# A nanobody against the DNA repair protein RecO

RecO is a bacterial protein involved in recombinational DNA repair. The target here came from an unclassified Desulfotomaculum, and the sequence may represent one domain of it. Its binding site spanned helices, strands and loops, with hydrophobic side chains alongside polar and charged ones.

Target sequence: MKLYKTDALVLRNLNRGDTDQLLVLFSLEYGKLKVIAHGSRKITSRKRGAVQPLTLTRFLIHRGRYLDSVRQCEELESFPELFLRMDRICYASYAVELVENSTVEGEANQILFAALVEALRQLGKGDPEIVARAFALKLITLTGYKPLLDLCAKCRKDLTGKALAFSPSAGGFLCADCAREKSEDQMVKCHRGTLETIKLMLAWELSKLGQLRVDAKIRGELYFVLKLHLEYHLGYRCATEMLIEKLKYRNNRYGLKL

Starting nanobody: QVQLVESGGGLVQAGGSLRLSCAASGSTFNINYMGWYRQAPGKERELVAAIRTGSGSTYYADSVKGRFTISRDNAKNTVYLQMNSLKPEDTAVYYCAALYLNELTFYWGQGTQVTVSS

In silico complex, binder last:
């Protein structure tokens, strides 16, 4: 029989024809999947809520020759605290985009799945920027691109001093001497506090990180470190991050909070 | 594209009621979230109430719980905010918002003034 069950987070849904949607799922047992949900766009469809983005849903899926289809679905979790603040929604969308663009279709990663679900829960409780950056670091590690944090990525000496740099092409942090040689295409000047924050974000559970206080300077450096590292190694620009940056600029200019 | 049109604002005495409406038109199917935000002079825009279009789940700011009710007419793509037991501190411009999660795109109405006199 051609049926299988899996729990999955709906990453995106796309219109297909008049009444259907194509779903991009990140599933526990089967990794990233594309499936069709027939009739989910009908106004009376009970599937409509369960197949929205940012929804954890249990699926019964019929295996097709070219495209699998949803037979049944049951919403498990809708992450209600996300929808109380616009910034939580934005950073949840950031996390989902990273998973979609860093994973290979059909390759299960149960640890990443659990981390994504936990990130969506914690985005509704703690500082959503901090939770999202910590999730991005954990994702980078789980997909094989963990930056070097213990030694200079170039000379391999201990990282000492307060002035460091991050180089995505070198795969990690550089000491001041190696950063001055300027042999790398791009670098981000960093205070030691940023390195220590990255180490702490990788070491702690997401549930503990919502209490972490991070000043604006370290937040800014962390943004650039993650942006450059992801762009270099994944080969794409995160559209949600660019939109969040744009919204932060507009909010500062007009006195609005995201 | 979507266009949001608010109505129902006005002047009311404290303790009174108003009902705001927000009609969405255009490419409305993929709206995942509709909500009401408000902005008083010199203050930041804040969430008042929101609804997920698919599930119908509702969310409220603590300051309005028990007094305000958000609802949606699924067939008309119209969202309502029933505001009861109004207080002077509810005075603000109320904005309707719609969110498309796939593209992280927010649409805003032009706003409707609510003034609550003591």
């Amino acid at each position: 029989m051609k049926l299988y069950k899996t729990d999955a987070l709906v990453l995106r849904n796309l219109n297909r024809g008049d009444t259907d949607q194509l779903l991009v799922l990140f599933s526990l047992e089967y990794g990233k999947l594309k499936v069709i949900a027939h009739g989910s766009r009908k106004i009376t469809s009970r599937k409509r809520g369960a197949v929205q983005p940012l929804t954890l849903t249990r699926f019964l899926i019929h295996r097709g020759r070219y495209l699998d289809s949803v037979r049944q679905c049951e919403e498990l979790e809708s992450f209600p605290e996300l929808f109380l603040r616009m910034d939580r929604i934005c950073y949840a969308s950031y996390a989902v985009e990273l998973v979609e663009n860093s994973t290979v279709e059909g390759e299960a990663n149960q640890i990443l799945f659990a981390a994504l679900v936990e990130a969506l829960r914690q985005l509704g409780k703690g500082d959503p920027e901090i939770v999202a950056r910590a999730f991005a670091l954990k994702l980078i590690t789980l997909t094989g691109y963990k930056p070097l944090l213990d030694l200079c990525a170039k000379c391999r000496k201990d990282l000492t001093g307060k002035a460091l740099a991050f180089s995505p092409s070198a795969g990690g942090f550089l000491c001041a001497d190696c950063a001055r040689e300027k042999s790398e295409d791009q670098m981000v000047k960093c205070h030691r506090g940023t390195l220590e924050t990255i180490k702490l974000m990788l070491a702690w559970e997401l549930s503990k990180l919502g209490q972490l206080r991070v000043d604006a300077k370290i937040r800014g450096e962390l943004y650039f470190v993650l942006k450059l590292h992801l762009e270099y190694h994944l080969g794409y620009r995160c559209a949600t991050e660019m939109l969040i940056e744009k919204l932060k600029y507009r909010n500062n200019r007009y006195g609005l909070k995201l | 594209q979507v266009q949001l049109v608010e109505s129902g604002g006005g002047l009311v005495q404290a303790g009174g009621s108003l009902r705001l409406s927000c009609a969405a038109s255009g490419s409305t199917f993929n709206i995942n979230y509709m909500g009401w935000y408000r902005q008083a002079p010199g203050k930041e825009r804040e969430l008042v109430a929101a609804i997920r279009t698919g599930s119908g789940s509702t969310y409220y700011a603590d300051s309005v719980k028990g007094r305000f009710t958000i609802s949606r007419d699924n067939a008309k793509n119209t969202v309502y905010l029933q505001m009861n037991s109004l207080k002077p501190e509810d005075t603000a411009v109320y904005y309707c918002a719609a969110l498309y999660l796939n593209e992280l795109t927010f649409y805003w109405g032009q706003g409707t003034q609510v003034t609550v006199s003591s």

All structures and binding outcomes below were computed predictions, not measurements. Residues are numbered sequentially along each chain, not by an antibody scheme. Each variant was built on, and compared with, the best design up to that point, called the parent sequence.

## 1. Phe29Tyr and Tyr33Leu

Both mutations fell in the nanobody's CDR1 loop, where Phe29 grazed the target's Arg41 and Arg48, and Tyr33 rested against its Phe83 and Ile89. The pair was a predicted upgrade to binding and was carried forward.

Tyr29 lay against the target's Asn15 and Arg41, while Leu33 kept only Phe83. The backbone of CDR2 also gained hydrogen bonds to the target's Arg48 and Gln52. The loops may have seated better, but neither mutation could be credited alone.

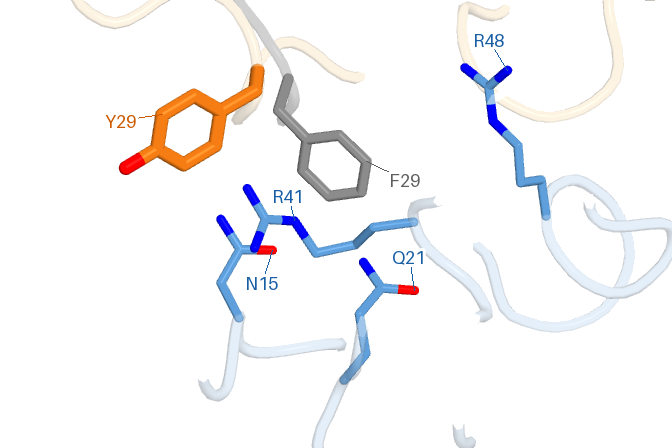
Phe29Tyr near the target's Asn15, Arg41 and Arg48, with the old side chain gray, the new one orange and target residues blue. In every panel, a dashed line is a polar contact in that particular model; the text follows the consensus of the predictions, so the two can differ.

## 2. Gly54His

Gly54, in CDR2, made only glancing contact with the target's Arg48, Gly49 and Gln52. After Gly54His, predicted affinity was level with that of the parent sequence, which was retained.

Histidine hydrogen-bonded to Arg48 and leaned on Gln52, but the neighboring nanobody residues Thr53 and Ser55 lost their backbone hydrogen bonds to those same partners. Gains and losses probably cancelled.

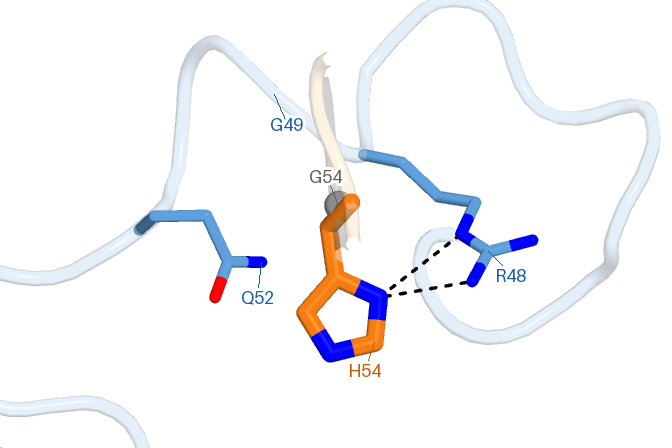
Gly54His beside the target's Arg48, Gly49 and Gln52.

## 3. Tyr59Glu and Leu101Gln

Tyr59 in CDR2 covered the target's Pro80 and Phe83, and Leu101 in CDR3 met its Pro53 and Leu54. For this variant, binding was expected to be far weaker than the parent's, and both mutations were dropped.

Glu59 touched Pro80 and the target's Leu84 but left Phe83, while Gln101 kept leucine's partners. Each placed a polar group against nonpolar surface, where shedding water is poorly repaid, so either could have been responsible.

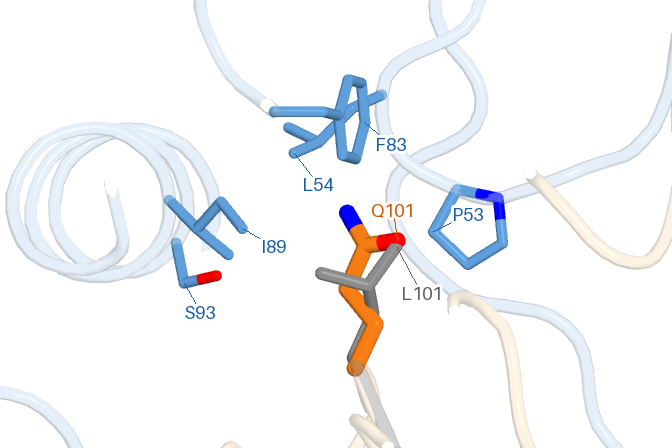
Leu101Gln among the target's Pro53, Leu54, Phe83, Ile89 and Ser93.

## 4. Thr53Lys

Thr53 in CDR2 hydrogen-bonded through its backbone to the target's Arg48. Incorporating Thr53Lys reduced predicted affinity, so threonine stayed.

Lysine only brushed Arg48, and the backbone bond disappeared, as did the contacts from the nanobody's Arg52 and Ser55 to the target's Gln52. A long, positive side chain near an arginine may have unsettled the loop.

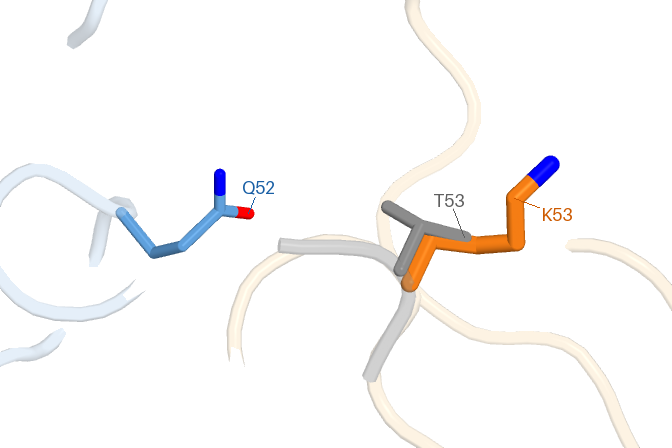
Thr53Lys near the target's Gln52.

## 5. Asn102Glu

Asn102 in CDR3 lay against the target's Arg12 and hydrogen-bonded to the backbone of its Asn13. Asn102Glu greatly weakened the modelled interaction and was discarded.

Glutamate made scant contact with Arg12, formed no salt bridge and lost the backbone bond. An asparagine amide can donate hydrogen bonds, whereas a carboxylate only accepts them, which plausibly mattered beside this strand.

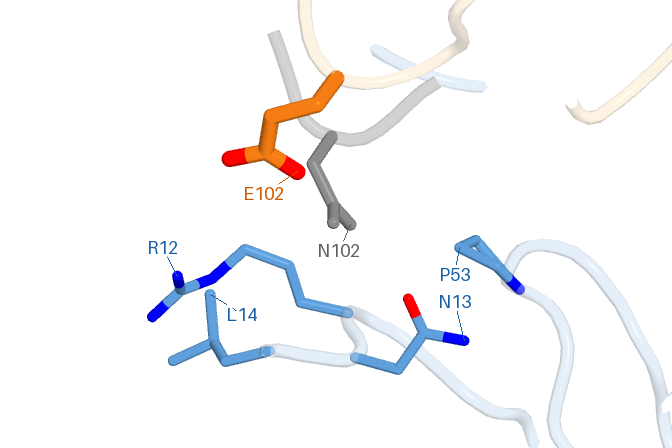
Asn102Glu alongside the target's Arg12, Asn13, Leu14 and Pro53.

## 6. Leu101Tyr

The nanobody's Leu101 sat against the target's Pro53 and Leu54. Replacing it with tyrosine amounted to a large downgrade in predicted binding, and leucine was kept.

Tyrosine reached further, adding the target's Ile89 and Ser93, but found no hydrogen-bond partner. Elsewhere, the nanobody's Tyr37 parted from the target's Met86, and CDR2 lost a backbone bond to Arg48 of RecO. An unsatisfied hydroxyl in a largely nonpolar pocket may have outweighed the added contact.

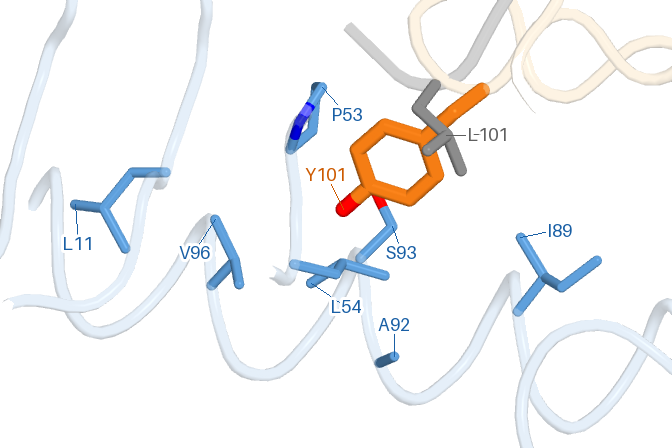
Leu101Tyr among the target's Pro53, Leu54, Ile89, Ser93 and Val96.

## 7. Gly54Ala

This mutation added a methyl group to the nanobody's Gly54, which skimmed the target's Arg48, Gly49 and Gln52. After Gly54Ala, computed affinity was about the same as the parent's, and glycine remained.

Alanine settled against Gln52, while the nanobody's Arg52 and Ser55 lost their contacts with it. As with histidine, one contact seemed to have been traded for others.

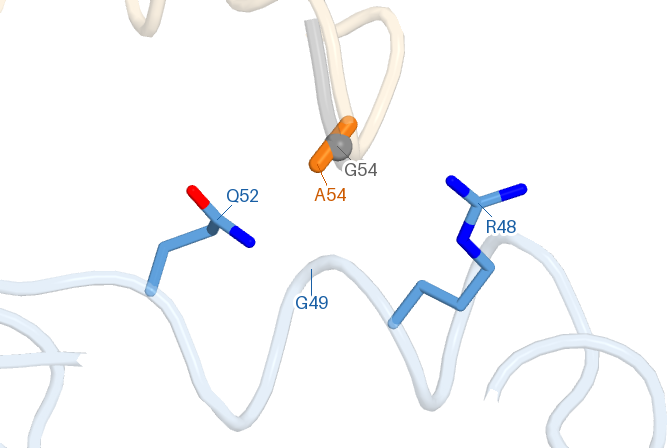
Gly54Ala beside the target's Arg48, Gly49 and Gln52.

## 8. Ser55Ala

Ser55 in CDR2 made a backbone hydrogen bond to the target's Gln52. For the Ser55Ala variant, expected binding was much weaker than the parent's, and the mutation was set aside.

Alanine only grazed the target's Gly49 and Glu75, and CDR2 lost backbone bonds to both Gln52 and Arg48 of RecO. The serine hydroxyl may have supported the loop's shape. The contacts did not explain the size of the drop, since Gly54His had lost the same bonds at no net cost.

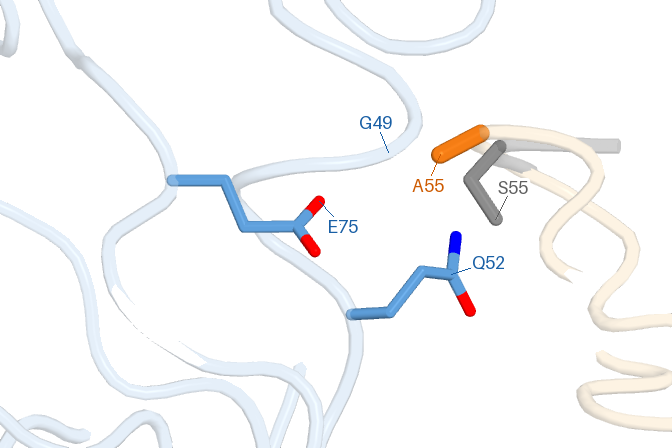
Ser55Ala near the target's Gly49, Gln52 and Glu75.

## 9. Tyr29Ser

Tyr29 in CDR1 rested against the target's Asn15 and Arg41. Incorporating Tyr29Ser boosted predicted affinity, and this variant became the parent sequence.

Serine gave up the ring's packing and hydrogen-bonded to Asn15, with no other contacts changing. An aromatic ring was evidently unnecessary, and a small polar residue probably suited this polar surface better.

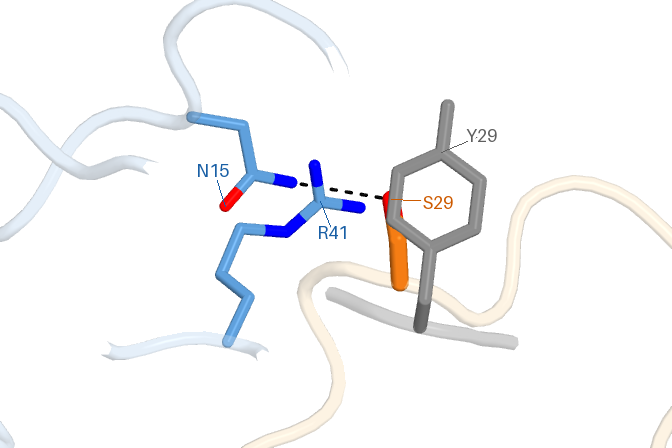
Tyr29Ser with the target's Asn15 and Arg41.

## 10. Glu103Pro

Glu103 in CDR3 had only a marginal contact with the target's Leu243. Glu103Pro strengthened the modelled interaction and was adopted.

Proline itself merely skirted the target's Glu97, Ala239 and Thr240. Elsewhere, the nanobody's Asn32 gained a hydrogen bond to the target's Asn13, and framework Arg45 gained one to the backbone of the target's Tyr254, although the nanobody's Asn102 lost its bond to Asn13. The benefit was probably indirect, from stiffening CDR3 or removing a negative charge near Glu97.

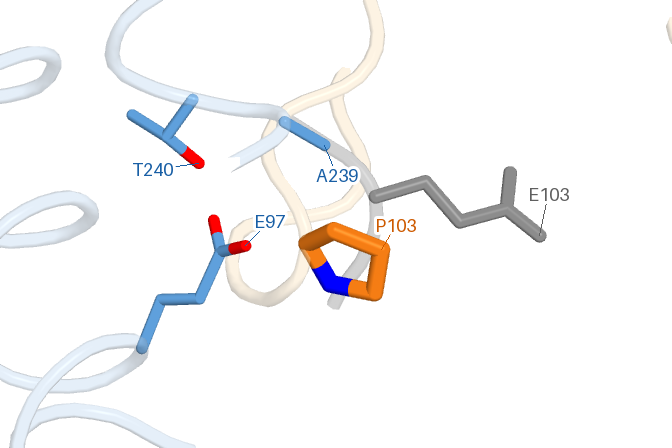
Glu103Pro near the target's Glu97, Ala239 and Thr240.

## 11. Thr53Glu and Tyr59Ile

In CDR2, the backbone of Thr53 bonded to the target's Arg48, and Tyr59 now spanned its Pro80, Phe83 and Leu84. The two mutations together were a steep downgrade to predicted binding, and neither was kept.

Glu53 formed a salt bridge with Arg48 and touched the target's Gln52, but nanobody positions 53 and 54 lost their backbone bonds to Arg48. Ile59 no longer reached Pro80. The salt bridge apparently could not offset these losses, though the two mutations' effects could not be separated.

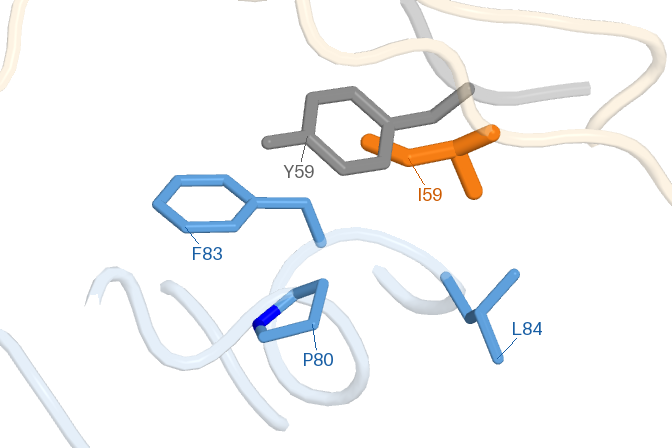
Tyr59Ile against the target's Pro80, Phe83 and Leu84.

## 12. Leu101Ile

In the current parent, Leu101 touched the target's Pro53 and hydrogen-bonded through its backbone to Ser93 of RecO. After Leu101Ile, predicted affinity was essentially unchanged, so the parent stood.

Isoleucine preserved both interactions and added the target's Leu54, while the nanobody's Arg45 lost hydrogen bonds to the target's C-terminal loop. Similar size and hydrophobicity probably made the two isomers interchangeable.

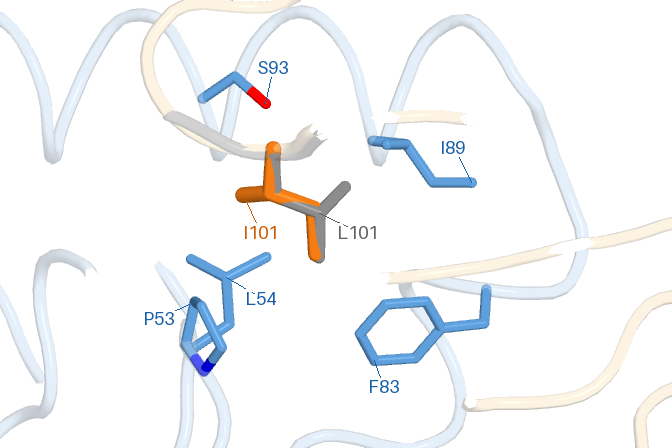
Leu101Ile among the target's Pro53, Leu54, Phe83, Ile89 and Ser93.

## 13. Leu101Phe

Phenylalanine next replaced the same CDR3 leucine, which contacted the target's Pro53 and Ser93. Binding of the Leu101Phe variant was expected to be on par with the parent's, and leucine again stayed.

The ring left Pro53 for the target's Leu54, Phe83 and Ile89, and the backbone bond to Ser93 survived. The pocket thus appeared to accept an aromatic ring. This pointed to the hydroxyl as tyrosine's liability, although tyrosine had been tried in an earlier parent.

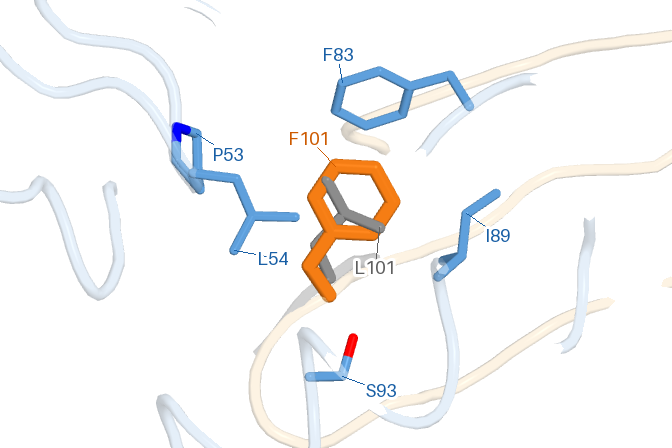
Leu101Phe among the target's Pro53, Leu54, Phe83, Ile89 and Ser93.

## 14. Leu104Arg

Leu104 in CDR3 nestled among the target's Cys90, Ser93, Thr240 and Leu243, with a backbone hydrogen bond to Thr240. Incorporating Leu104Arg sharply reduced computed affinity, and it was not carried forward.

Arginine lay along Ser93 and the target's Glu97 and formed a salt bridge with its Glu100, abandoning Cys90, Thr240 and Leu243. The ion pair was probably poor compensation for vacating a hydrophobic niche.

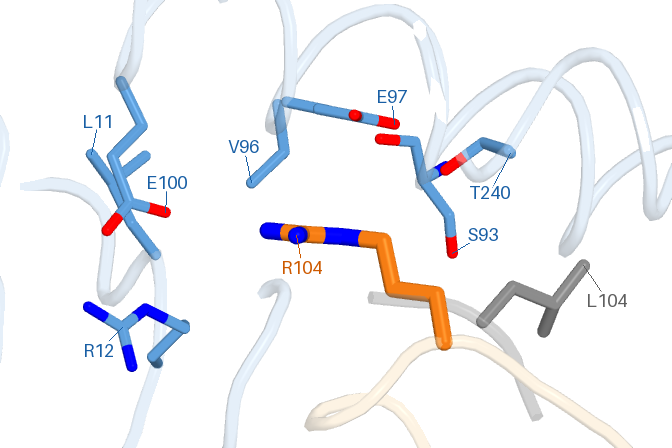
Leu104Arg near the target's Ser93, Glu97, Glu100 and Thr240.

## 15. Asn102Glu with proline at 103

The nanobody's Asn102 now touched the target's Val96 and hydrogen-bonded to its Glu100 and the backbone of its Leu11. Asn102Glu weakened the modelled interaction, less severely than before, and asparagine was retained.

Glutamate rested against the target's Arg12, but both hydrogen bonds were gone. Loss of the amide donor again offered a likely explanation, and repulsion from Glu100 may have contributed.

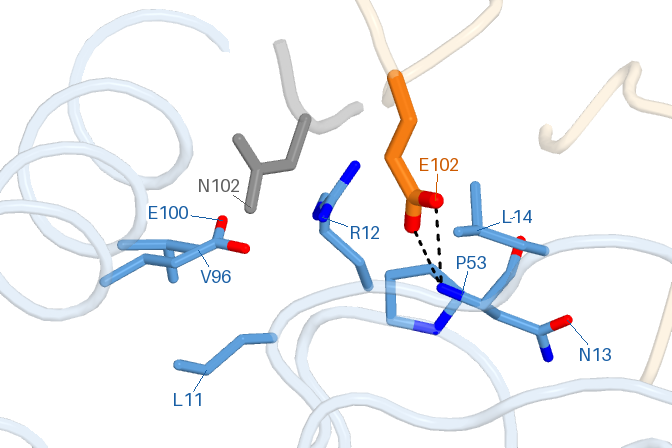
Asn102Glu among the target's Leu11, Arg12, Val96 and Glu100.

## The final design

The best design was variant 10, which differed from the start by Phe29Ser, Tyr33Leu and Glu103Pro. It was predicted to bind far better than the starting nanobody, and its interface was modelled with confidence.

Final nanobody: QVQLVESGGGLVQAGGSLRLSCAASGSTSNINLMGWYRQAPGKERELVAAIRTGSGSTYYADSVKGRFTISRDNAKNTVYLQMNSLKPEDTAVYYCAALYLNPLTFYWGQGTQVTVSS

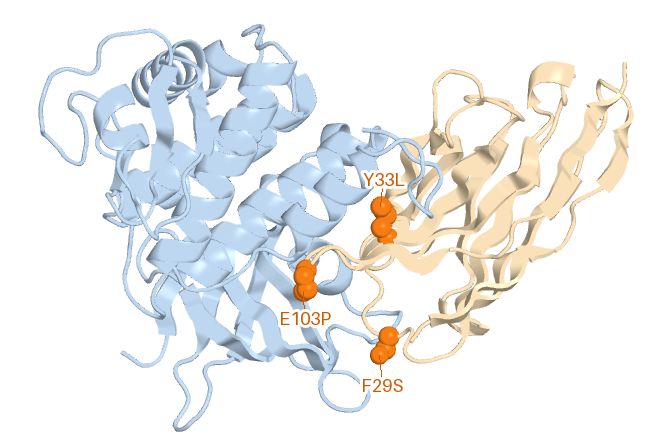
The whole final complex, with RecO pale blue, the nanobody pale orange and the side chains that differ from the start as orange spheres.

## What RecO wants from a binder

The predictions favored nonpolar side chains over the target's hydrophobic surface. Nanobody position 104 suited leucine, facing the target's Cys90 and Leu243, and position 101 accepted leucine, isoleucine or phenylalanine. Tyr59 covered the target's Pro80, Phe83 and Leu84, though it was never mutated alone. The nanobody's Leu33, Tyr37, Leu47, Leu99 and Phe106 completed the packing around the target's Phe83, Leu84 and Met86, without being tested individually.

On the polar surface, the predictions favored compact, neutral nanobody residues: Ser29 by the target's Asn15, Thr53 and Ser55 by its Arg48 and Gln52, and Asn102 as a hydrogen-bond donor. Proline was preferred to glutamate at 103, while 54 tolerated glycine, alanine or histidine.

The changes to avoid were tyrosine at 101, alanine at 55, lysine at 53, glutamate at 102 and arginine at 104. Every variant that introduced a fully charged side chain was predicted to bind more weakly, even when it gained a salt bridge.